Nanobody mutations against a CR-type domain-containing protein from Oscillatoriales

Target sequence: MTKQEPSTIGDTPTASLGERATPKTALTHVPCAYCRGTGKDRYQIMSPLSTCPVCHGRRSHELPSPVITCAYCRGTGASPIGARNPCLACGGKGVQGRSPESSPCKACGGTGRQGSTGFYCHPCHGSGRQS

Starting nanobody, numbered sequentially along the chain: QVQLVESGGGLVQPGGSLRLSCVDSRSSFSPIFMNWYRQAPGKERELVAALFSDGGTFYADSVKGRFTISRDNAKNTVYLQMRDLKPEDTAVYYCNLLYDRGEPTSPWGQGTQVTVSS

Folding the sequences together gives this model.
């Protein structure tokens, strides 16, 4: 069960070849979806100078691999039912951490959404996947 | 099977231009996040550019104004147009595609080498 596809492709720089061949601390920068990487408040309600409430001005997030697209917001980082709000399922990042071997959530069928109401699927927390 | 192929790298003089391409063999899926990364010798892989599902873009400060990410939906191809290349842009460039419905990300490809030197 160690087939984590240990990011062998991207983490094969000469500097990492000595250990267990599977660096567990591989990090991936993901651009902040809510602010589109600007670092600014997407809607500028308070001020054009306001920082993004999701990334706090950092413009991206550094996350352990692997990541998947948040099925609930479909990668936008914005709540589907409240355009001014960061996505409640992913917090606005547009992605979630999930095992690449996960399967579609049985409760929502992979949509990350609860029926036709537009709320996120609680069993999978909006990811559309389950272990 | 998902297989990413990066191409378009090469040796170029400072100030030159290259256009990188990334192709995914899975023609039945349209990516909704498209990213370019690079990794220089002895350094960590870094995010260079991204194209969001709504058409928004992101560029690292070191490449802003010089690099442009784009896509051709009909060919399932993602591009990175690089202009005014500098020696510090020398690296292996990788693309990364994320798909709708939380499908697993594509495995990393082999990358394409970009070398900027006189």
């Amino acid at each position: 069960m160690t087939k984590q596809e240990p990011s062998t492709i991207g983490d094969t720089p000469t500097a990492s070849l000595g250990e267990r061949a599977t660096p567990k601390t591989a990090l991936t920068h993901v651009p902040c979806a809510y602010c589109r990487g600007t670092g600014k408040d997407r809607y500028q309600i308070m001020s054009p100078l306001s920082t993004c409430p999701v990334c706090h001005g950092r413009r991206s997030h550094e996350l352990p691999s692997p990541v998947i697209t948040c099925a609930y917001c479909r990668g936008t980082g914005a709540s589907p039912i409240g355009a001014r709000n960061p996505c409640l399922a992913c917090g606005g990042k547009g992605v979630q951490g999930r095992s690449p071997e996960s399967s579609p959530c049985k409760a929502c069928g992979g949509t990350g959404r609860q029926g036709s109401t537009g709320f996120y699927c609680h069993p999978c927390h909006g990811s559309g996947r389950q272990s | 099977q998902v297989q990413l192929v990066e191409s378009g790298g090469g040796l170029v003089q400072p100030g030159g231009s290259l256009r990188l391409s990334c192709v995914d063999s899975r023609s039945s899926f349209s990516p909704i996040f498209m990213n370019w990364y690079r990794q220089a010798p002895g350094k960590e892989r870094e995010l260079v550019a991204a194209l969001f599902s709504d058409g928004g873009t992101f560029y690292a400060d070191s490449v802003k104004g010089r690099f442009t990410i784009s896509r051709d939906n009909a060919k399932n191809t993602v591009y990175l147009q690089m202009r005014d290349l500098k020696p510090e842009d020398t690296a292996v460039y990788y693309c990364n595609l994320l798909y709708d419905r939380g499908e697993p990300t594509s495995p990393w490809g082999q990358g394409t080498q970009v070398t900027v030197s006189s």

All structures and binding outcomes here are computed predictions rather than measurements.

Trial 1. Ile32Leu alters a CDR1 residue that packs against target Thr69, and Ala50Asn a CDR2 residue resting on target Pro31. Predicted binding is sharply reduced, with no reliable pose, so the starting design stays. A larger, polar asparagine may fit poorly against the proline ring, though leucine's different branching could also matter.

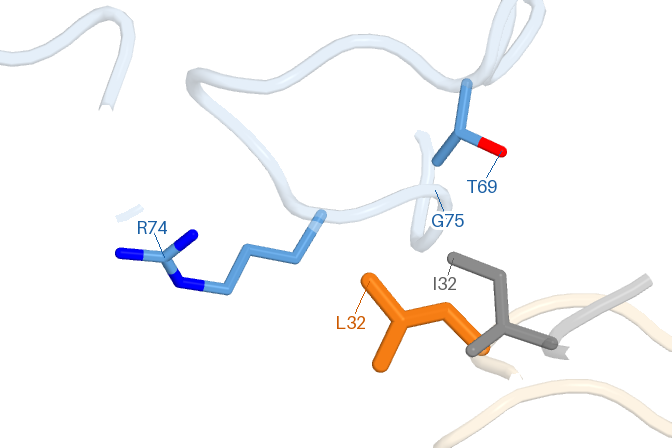
Ile32Leu beside target Thr69, Arg74 and Gly75, with the old side chain gray, the new one orange and target residues blue. Here and below, any dashes link polar atoms that lie close in one sampled model; a bond that most other predictions lack is treated as absent in the text.

Trial 2. Ser53Thr changes a CDR2 residue grazing target Arg74, Gly75 and Thr76. In CDR3, Tyr99Leu replaces a residue whose backbone hydrogen-bonds to target Thr69, and Pro104Asp one that packs on target Pro100. Predicted binding is greatly reduced, and the model cannot place the nanobody with confidence. Exchanging proline for a charged residue may loosen CDR3 and cost a nonpolar contact.

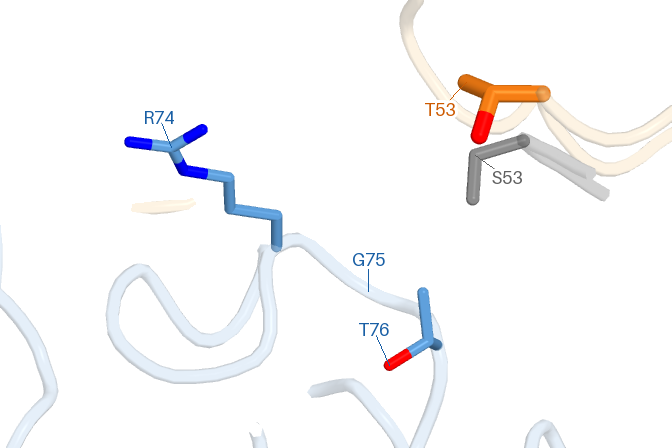
Ser53Thr, overlaid on the earlier pose, with target Arg74, Gly75 and Thr76.

Trial 3. Leu98Phe and Gly102Pro both lie in CDR3. Leu98 only brushes target Val67, Thr69 and Val95, and Gly102 is similarly loose against target Ile68, Thr69, Ser127 and Arg129. Predicted binding is improved, making this the best design so far. In a shifted pose, Phe98 packs on target Val67, Ile68 and Val95, while Pro102 meets target Arg129 through packing and a backbone hydrogen bond. Binder Ile32 gains contact with target Gly75. The ring probably covers the hydrophobic strand residues better, and proline may stiffen the loop, but their contributions cannot be separated.

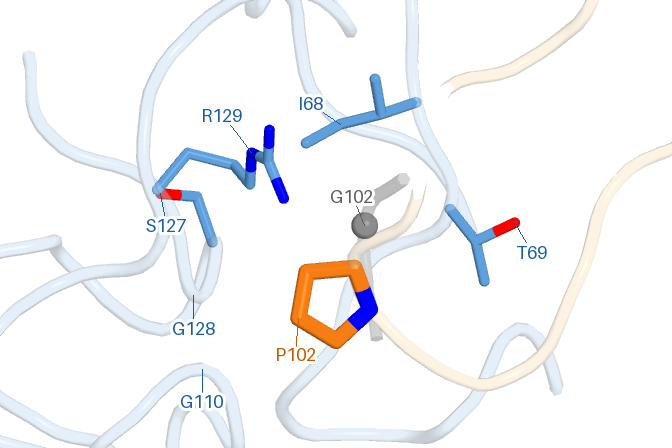
Gly102Pro with target Ile68, Thr69 and Ser127 to Arg129.

Trial 4. Phe52Trp and Phe58Leu change two CDR2 rings that share target Pro31. Phe52 also contacts target Ala33 and Arg36, and Phe58 target Gly37, Arg59 and Ser60. Predicted binding is much reduced, and no dependable pose emerges. Aromatic faces pack well against proline, and enlarging one ring while removing the other may spoil that fit.

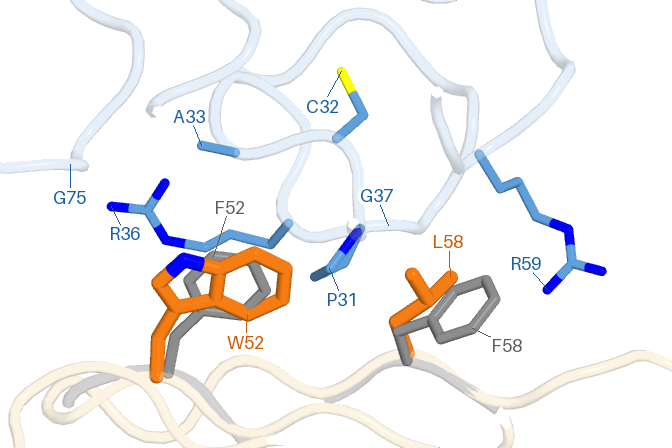
Phe52Trp and Phe58Leu, overlaid on the earlier pose, with target Pro31, Ala33, Arg36, Gly37 and Arg59.

Trial 5. Phe98Asp replaces the ring lying on target Val67, Ile68 and Val95, while Asp100Thr alters a CDR3 residue that scarcely reaches target Arg74. The pair leaves predicted binding greatly reduced and the pose uncertain. A carboxylate against hydrophobic side chains is the likelier cause, since it would shed water without finding a polar partner.

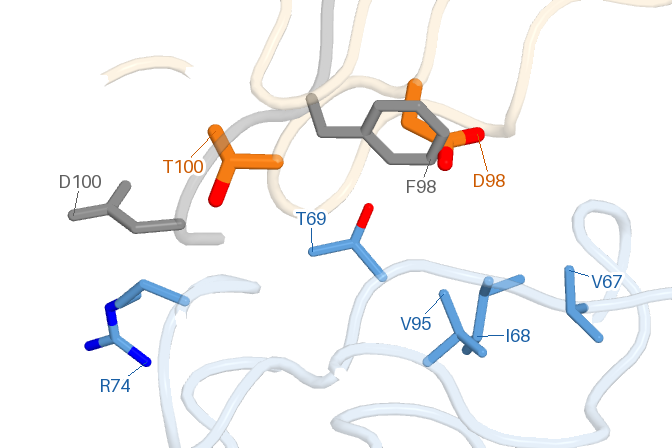
Phe98Asp and Asp100Thr with target Val67, Ile68, Thr69, Arg74 and Val95.

Trial 6. Ala50Leu enlarges a residue touching target Pro31, Phe98Trp enlarges the ring on target Val67, Ile68 and Val95, and Tyr99Phe removes the hydroxyl from the residue backbone-bonded to target Thr69. Predicted binding is sharply reduced, without a credible pose. Either enlargement could crowd an already occupied site.

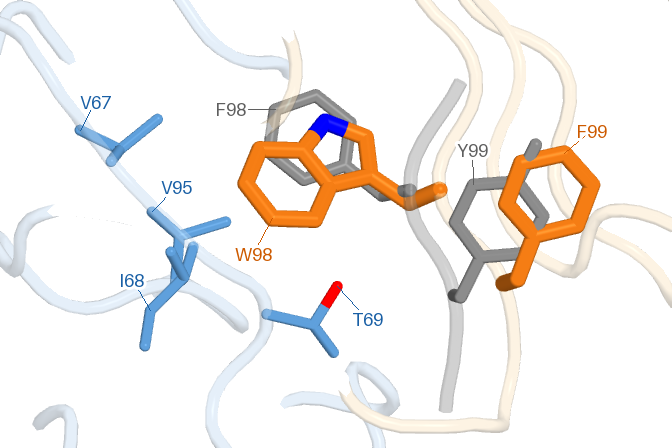
Phe98Trp and Tyr99Phe, overlaid on the earlier pose, with target Val67, Ile68, Thr69 and Val95.

Trial 7. Phe58Leu and Phe98Ile swap rings for aliphatic side chains, the first at target Pro31, Gly37, Arg59 and Ser60, the second at target Val67, Ile68 and Val95. Predicted binding is heavily reduced, and the complex cannot be modelled reliably. Both replacements are hydrophobic, which suggests that size or flatness matters at one site or both.

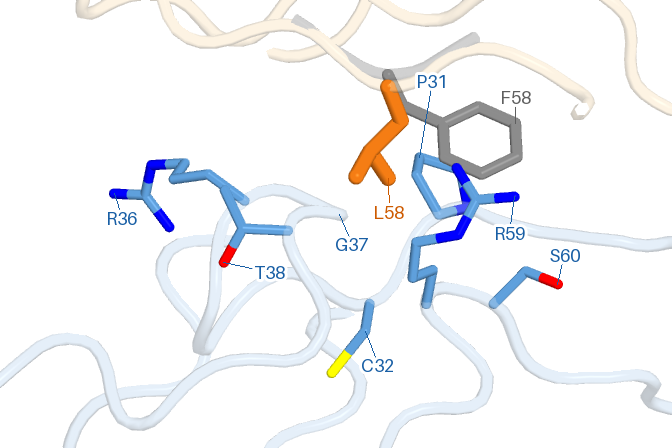
Phe58Leu, overlaid on the earlier pose, with target Pro31, Gly37, Arg59 and Ser60.

Trial 8. Phe58Leu, at the same target patch around Pro31, is now paired with Tyr99His, where the binder's backbone bonds to target Thr69. Again predicted binding is greatly reduced, with no trustworthy pose. Histidine could make the same backbone bond, so suspicion falls on Leu58, although tyrosine may help shape CDR3.

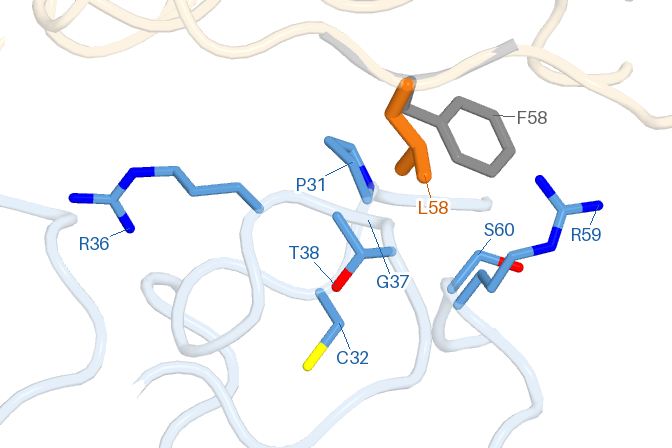
Phe58Leu, superimposed on the earlier pose, near target Pro31, Gly37, Arg59 and Ser60.

Trial 9. Asn35Arg changes a CDR1 residue packed on target Pro31. It comes with Tyr99Leu, at the backbone bond to target Thr69, and Thr105His, at a CDR3 residue skimming target Pro100. Predicted binding is reduced by a wide margin, and the pose is unresolved. A long, charged arginine may be hard to accommodate beside the proline.

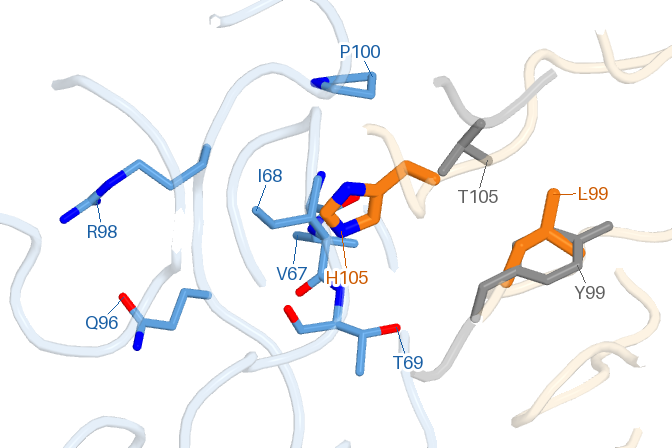
Thr105His and Tyr99Leu, overlaid on the earlier pose, with target Val67, Thr69, Arg98 and Pro100.

Trial 10. Asn35Phe and Asp100Tyr introduce rings where the old residues, respectively, pack on target Pro31 and graze target Arg74. Predicted binding is strongly reduced, and no convincing pose forms. Both larger residues tried at binder position 35 accompany losses, hinting at limited room, though neither is tested alone.

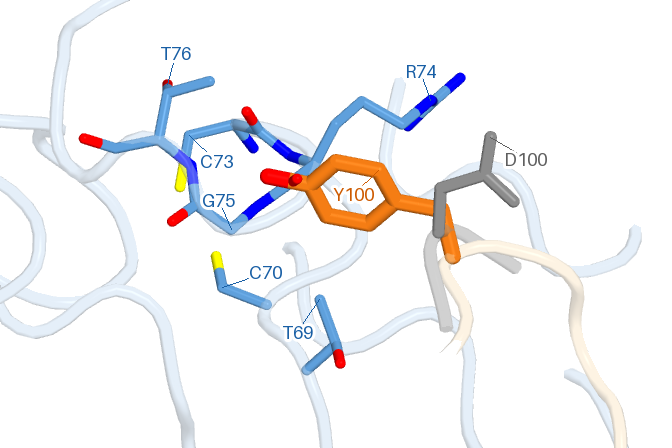
Asp100Tyr, overlaid on the earlier pose, with target Thr69, Cys73, Arg74 and Gly75.

Trial 11. Ile32Leu and Phe33Tyr alter CDR1 residues touching target Gly75 and Val95, respectively. Asp54Glu lengthens the CDR2 residue that packs and forms a salt bridge with target Arg36. Although all three are conservative, predicted binding is greatly reduced and the pose is doubtful. The added hydroxyl may suit valine poorly, or the longer acid may misalign the bridge. Leu32, shared with trial 1, is also suspect.

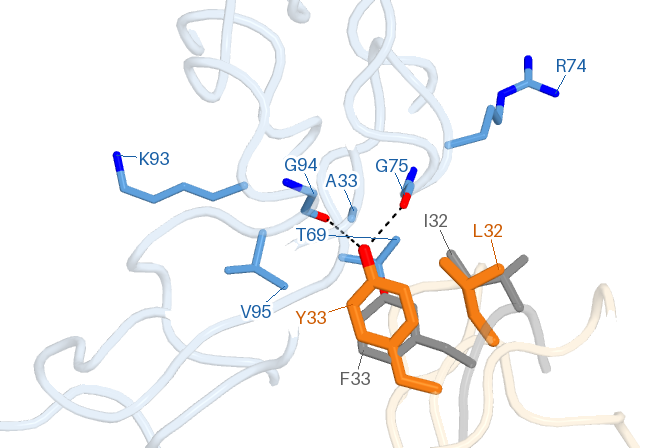
Phe33Tyr and Ile32Leu with target Thr69, Arg74, Gly75 and Val95.

Trial 12. Ile32Val and Phe33Met trim the same CDR1 residues, which rest on target Gly75 and Val95. Predicted binding is greatly improved, and both mutations join the best design so far. Val32 only grazes target Arg74 and Gly75, while Met33 now packs on target Pro31. Flexible methionine may fit around the proline better than a rigid ring, or the smaller pair may relieve crowding.

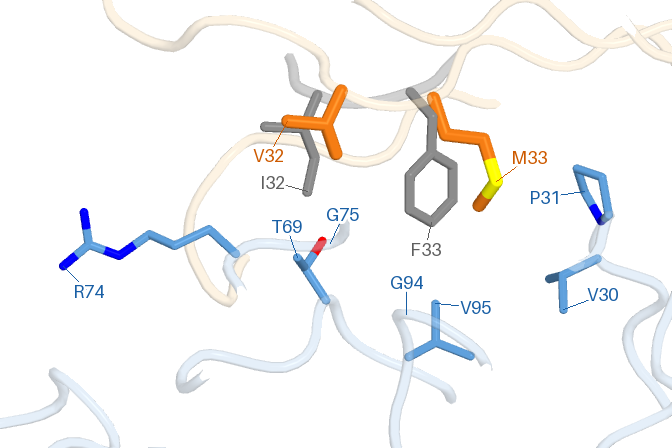
Phe33Met and Ile32Val with target Val30, Pro31, Arg74, Gly75 and Val95.

Trial 13. Phe58His puts a smaller, polar ring where phenylalanine contacts target Pro31, Gly37 and Arg59, and Asp100Tyr revisits the faint contact with target Arg74. Predicted binding is sharply reduced. In the shifted pose, His58 keeps target Pro31 and Gly37, hydrogen-bonding to the latter's backbone, but loses Arg59. Tyr100 packs and hydrogen-bonds with target Arg74, and binder Pro102 leaves target Ala71. The new hydrogen bonds apparently do not compensate for the lost packing or altered pose.

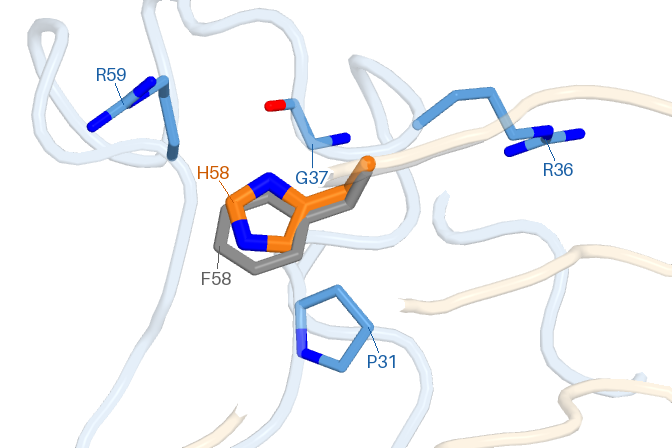
Phe58His, with the old binder overlaid on the new pose, beside target Pro31, Arg36, Gly37 and Arg59.

Trial 14. Phe52Tyr adds a hydroxyl to the ring on target Pro31, Ala33 and Arg36. Tyr99Val changes the residue backbone-bonded to target Thr69, and Pro104Asn the one packed on target Pro100. Predicted binding is much reduced. The pose moves, yet Tyr52 keeps its packing and adds hydrogen bonds to the backbone of target Pro31 and Ala33, and Val99 retains its bond. Asn104 has no lasting contact. As in trial 2, losing Pro104 may matter, but so may losing Tyr99.

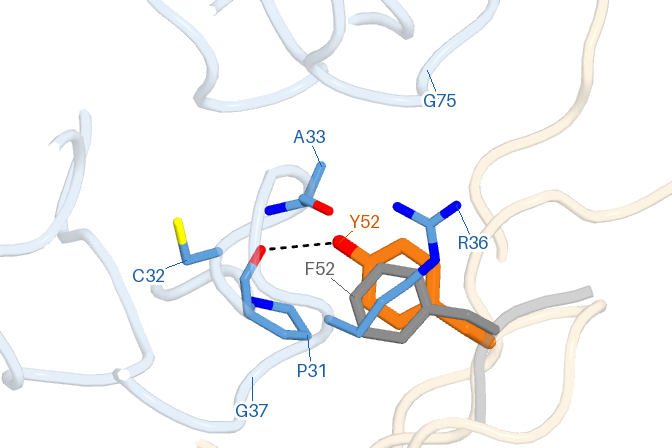
Phe52Tyr with target Pro31, Cys32, Ala33 and Arg36.

Trial 15. Ser30Asn changes a CDR1 residue with no persistent target contact, Tyr59Phe a CDR2 residue whose backbone hydrogen-bonds to target Arg59, and Asp100Val the residue brushing target Arg74. Predicted binding is improved, and all three enter the best design so far. Asn30 remains out of contact, Phe59 keeps the bond, and Val100 packs on target Arg74, plausibly against its aliphatic stem. The pose shifts and binder Pro102 leaves target Ala71, so that loss alone is unlikely to explain trial 13. The contacts only partly account for this gain.

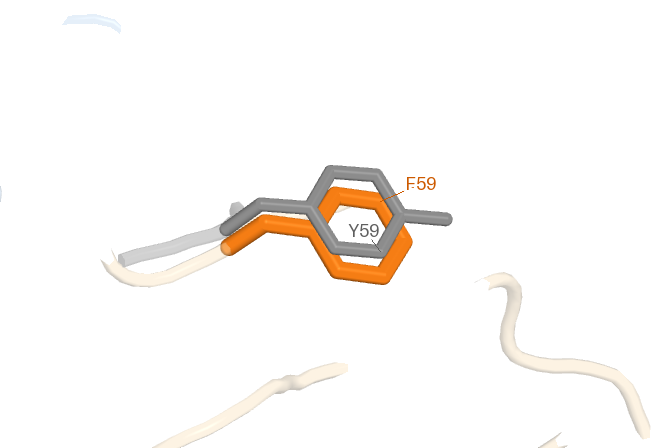
Tyr59Phe, with no target residue close enough to be drawn.

Trial 16. Phe52Trp and Phe58Leu return on the updated design, where Phe52 contacts target Pro31, Ala33 and Arg36, and Phe58 target Pro31, Gly37 and Arg59. Predicted binding is greatly reduced. As the pose shifts, Trp52 loses target Ala33 and Leu58 loses target Arg59. Binder Asn35 gains target Pro31, but binder Met33 and Leu47 leave target Val30, and binder Asp54 stops packing on target Arg36. The two phenylalanines probably help seat their neighbors.

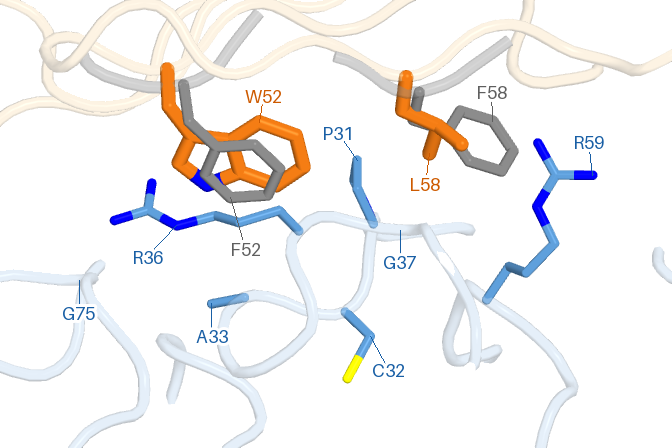
Phe52Trp and Phe58Leu with target Pro31, Ala33, Arg36, Gly37 and Arg59.

The overall best design comes from trial 15 and carries Ser30Asn, Ile32Val, Phe33Met, Tyr59Phe, Leu98Phe, Asp100Val and Gly102Pro. Its predicted binding is greatly improved over the start, and its interface is modelled with confidence.

Final sequence: QVQLVESGGGLVQPGGSLRLSCVDSRSSFNPVMMNWYRQAPGKERELVAALFSDGGTFFADSVKGRFTISRDNAKNTVYLQMRDLKPEDTAVYYCNLFYVRPEPTSPWGQGTQVTVSS

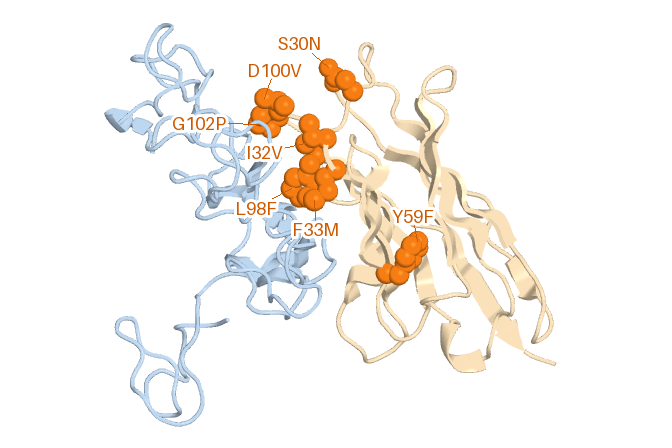
The final complex, with the target pale blue, the binder pale orange and side chains differing from the start as orange spheres.

The predictions favor a close, nonpolar fit around target Pro31, supplied by binder Met33, Leu47, Ala50, Phe52 and Phe58. Around it, binder Tyr37 hydrogen-bonds to the backbone of target His29, and two acids meet target arginines: Asp54 pairs with Arg36 and Arg42, and Asp61 with Arg59. In CDR3, they favor Phe98 on target Val67 and Val95, compact Val100 on target Arg74, and Pro102, which finally rests on target Ile68. Binder positions 59 and 99 hydrogen-bond through their backbones to target Arg59 and Thr69.

They disfavor larger residues at binder positions 35 and 50, charge at 98, and replacement of Phe52, Phe58, Tyr99 or Pro104, although every such mutation comes with others and none is judged alone. Overall, the predictions favor well-fitted packing over extra bulk or added side-chain hydrogen bonds.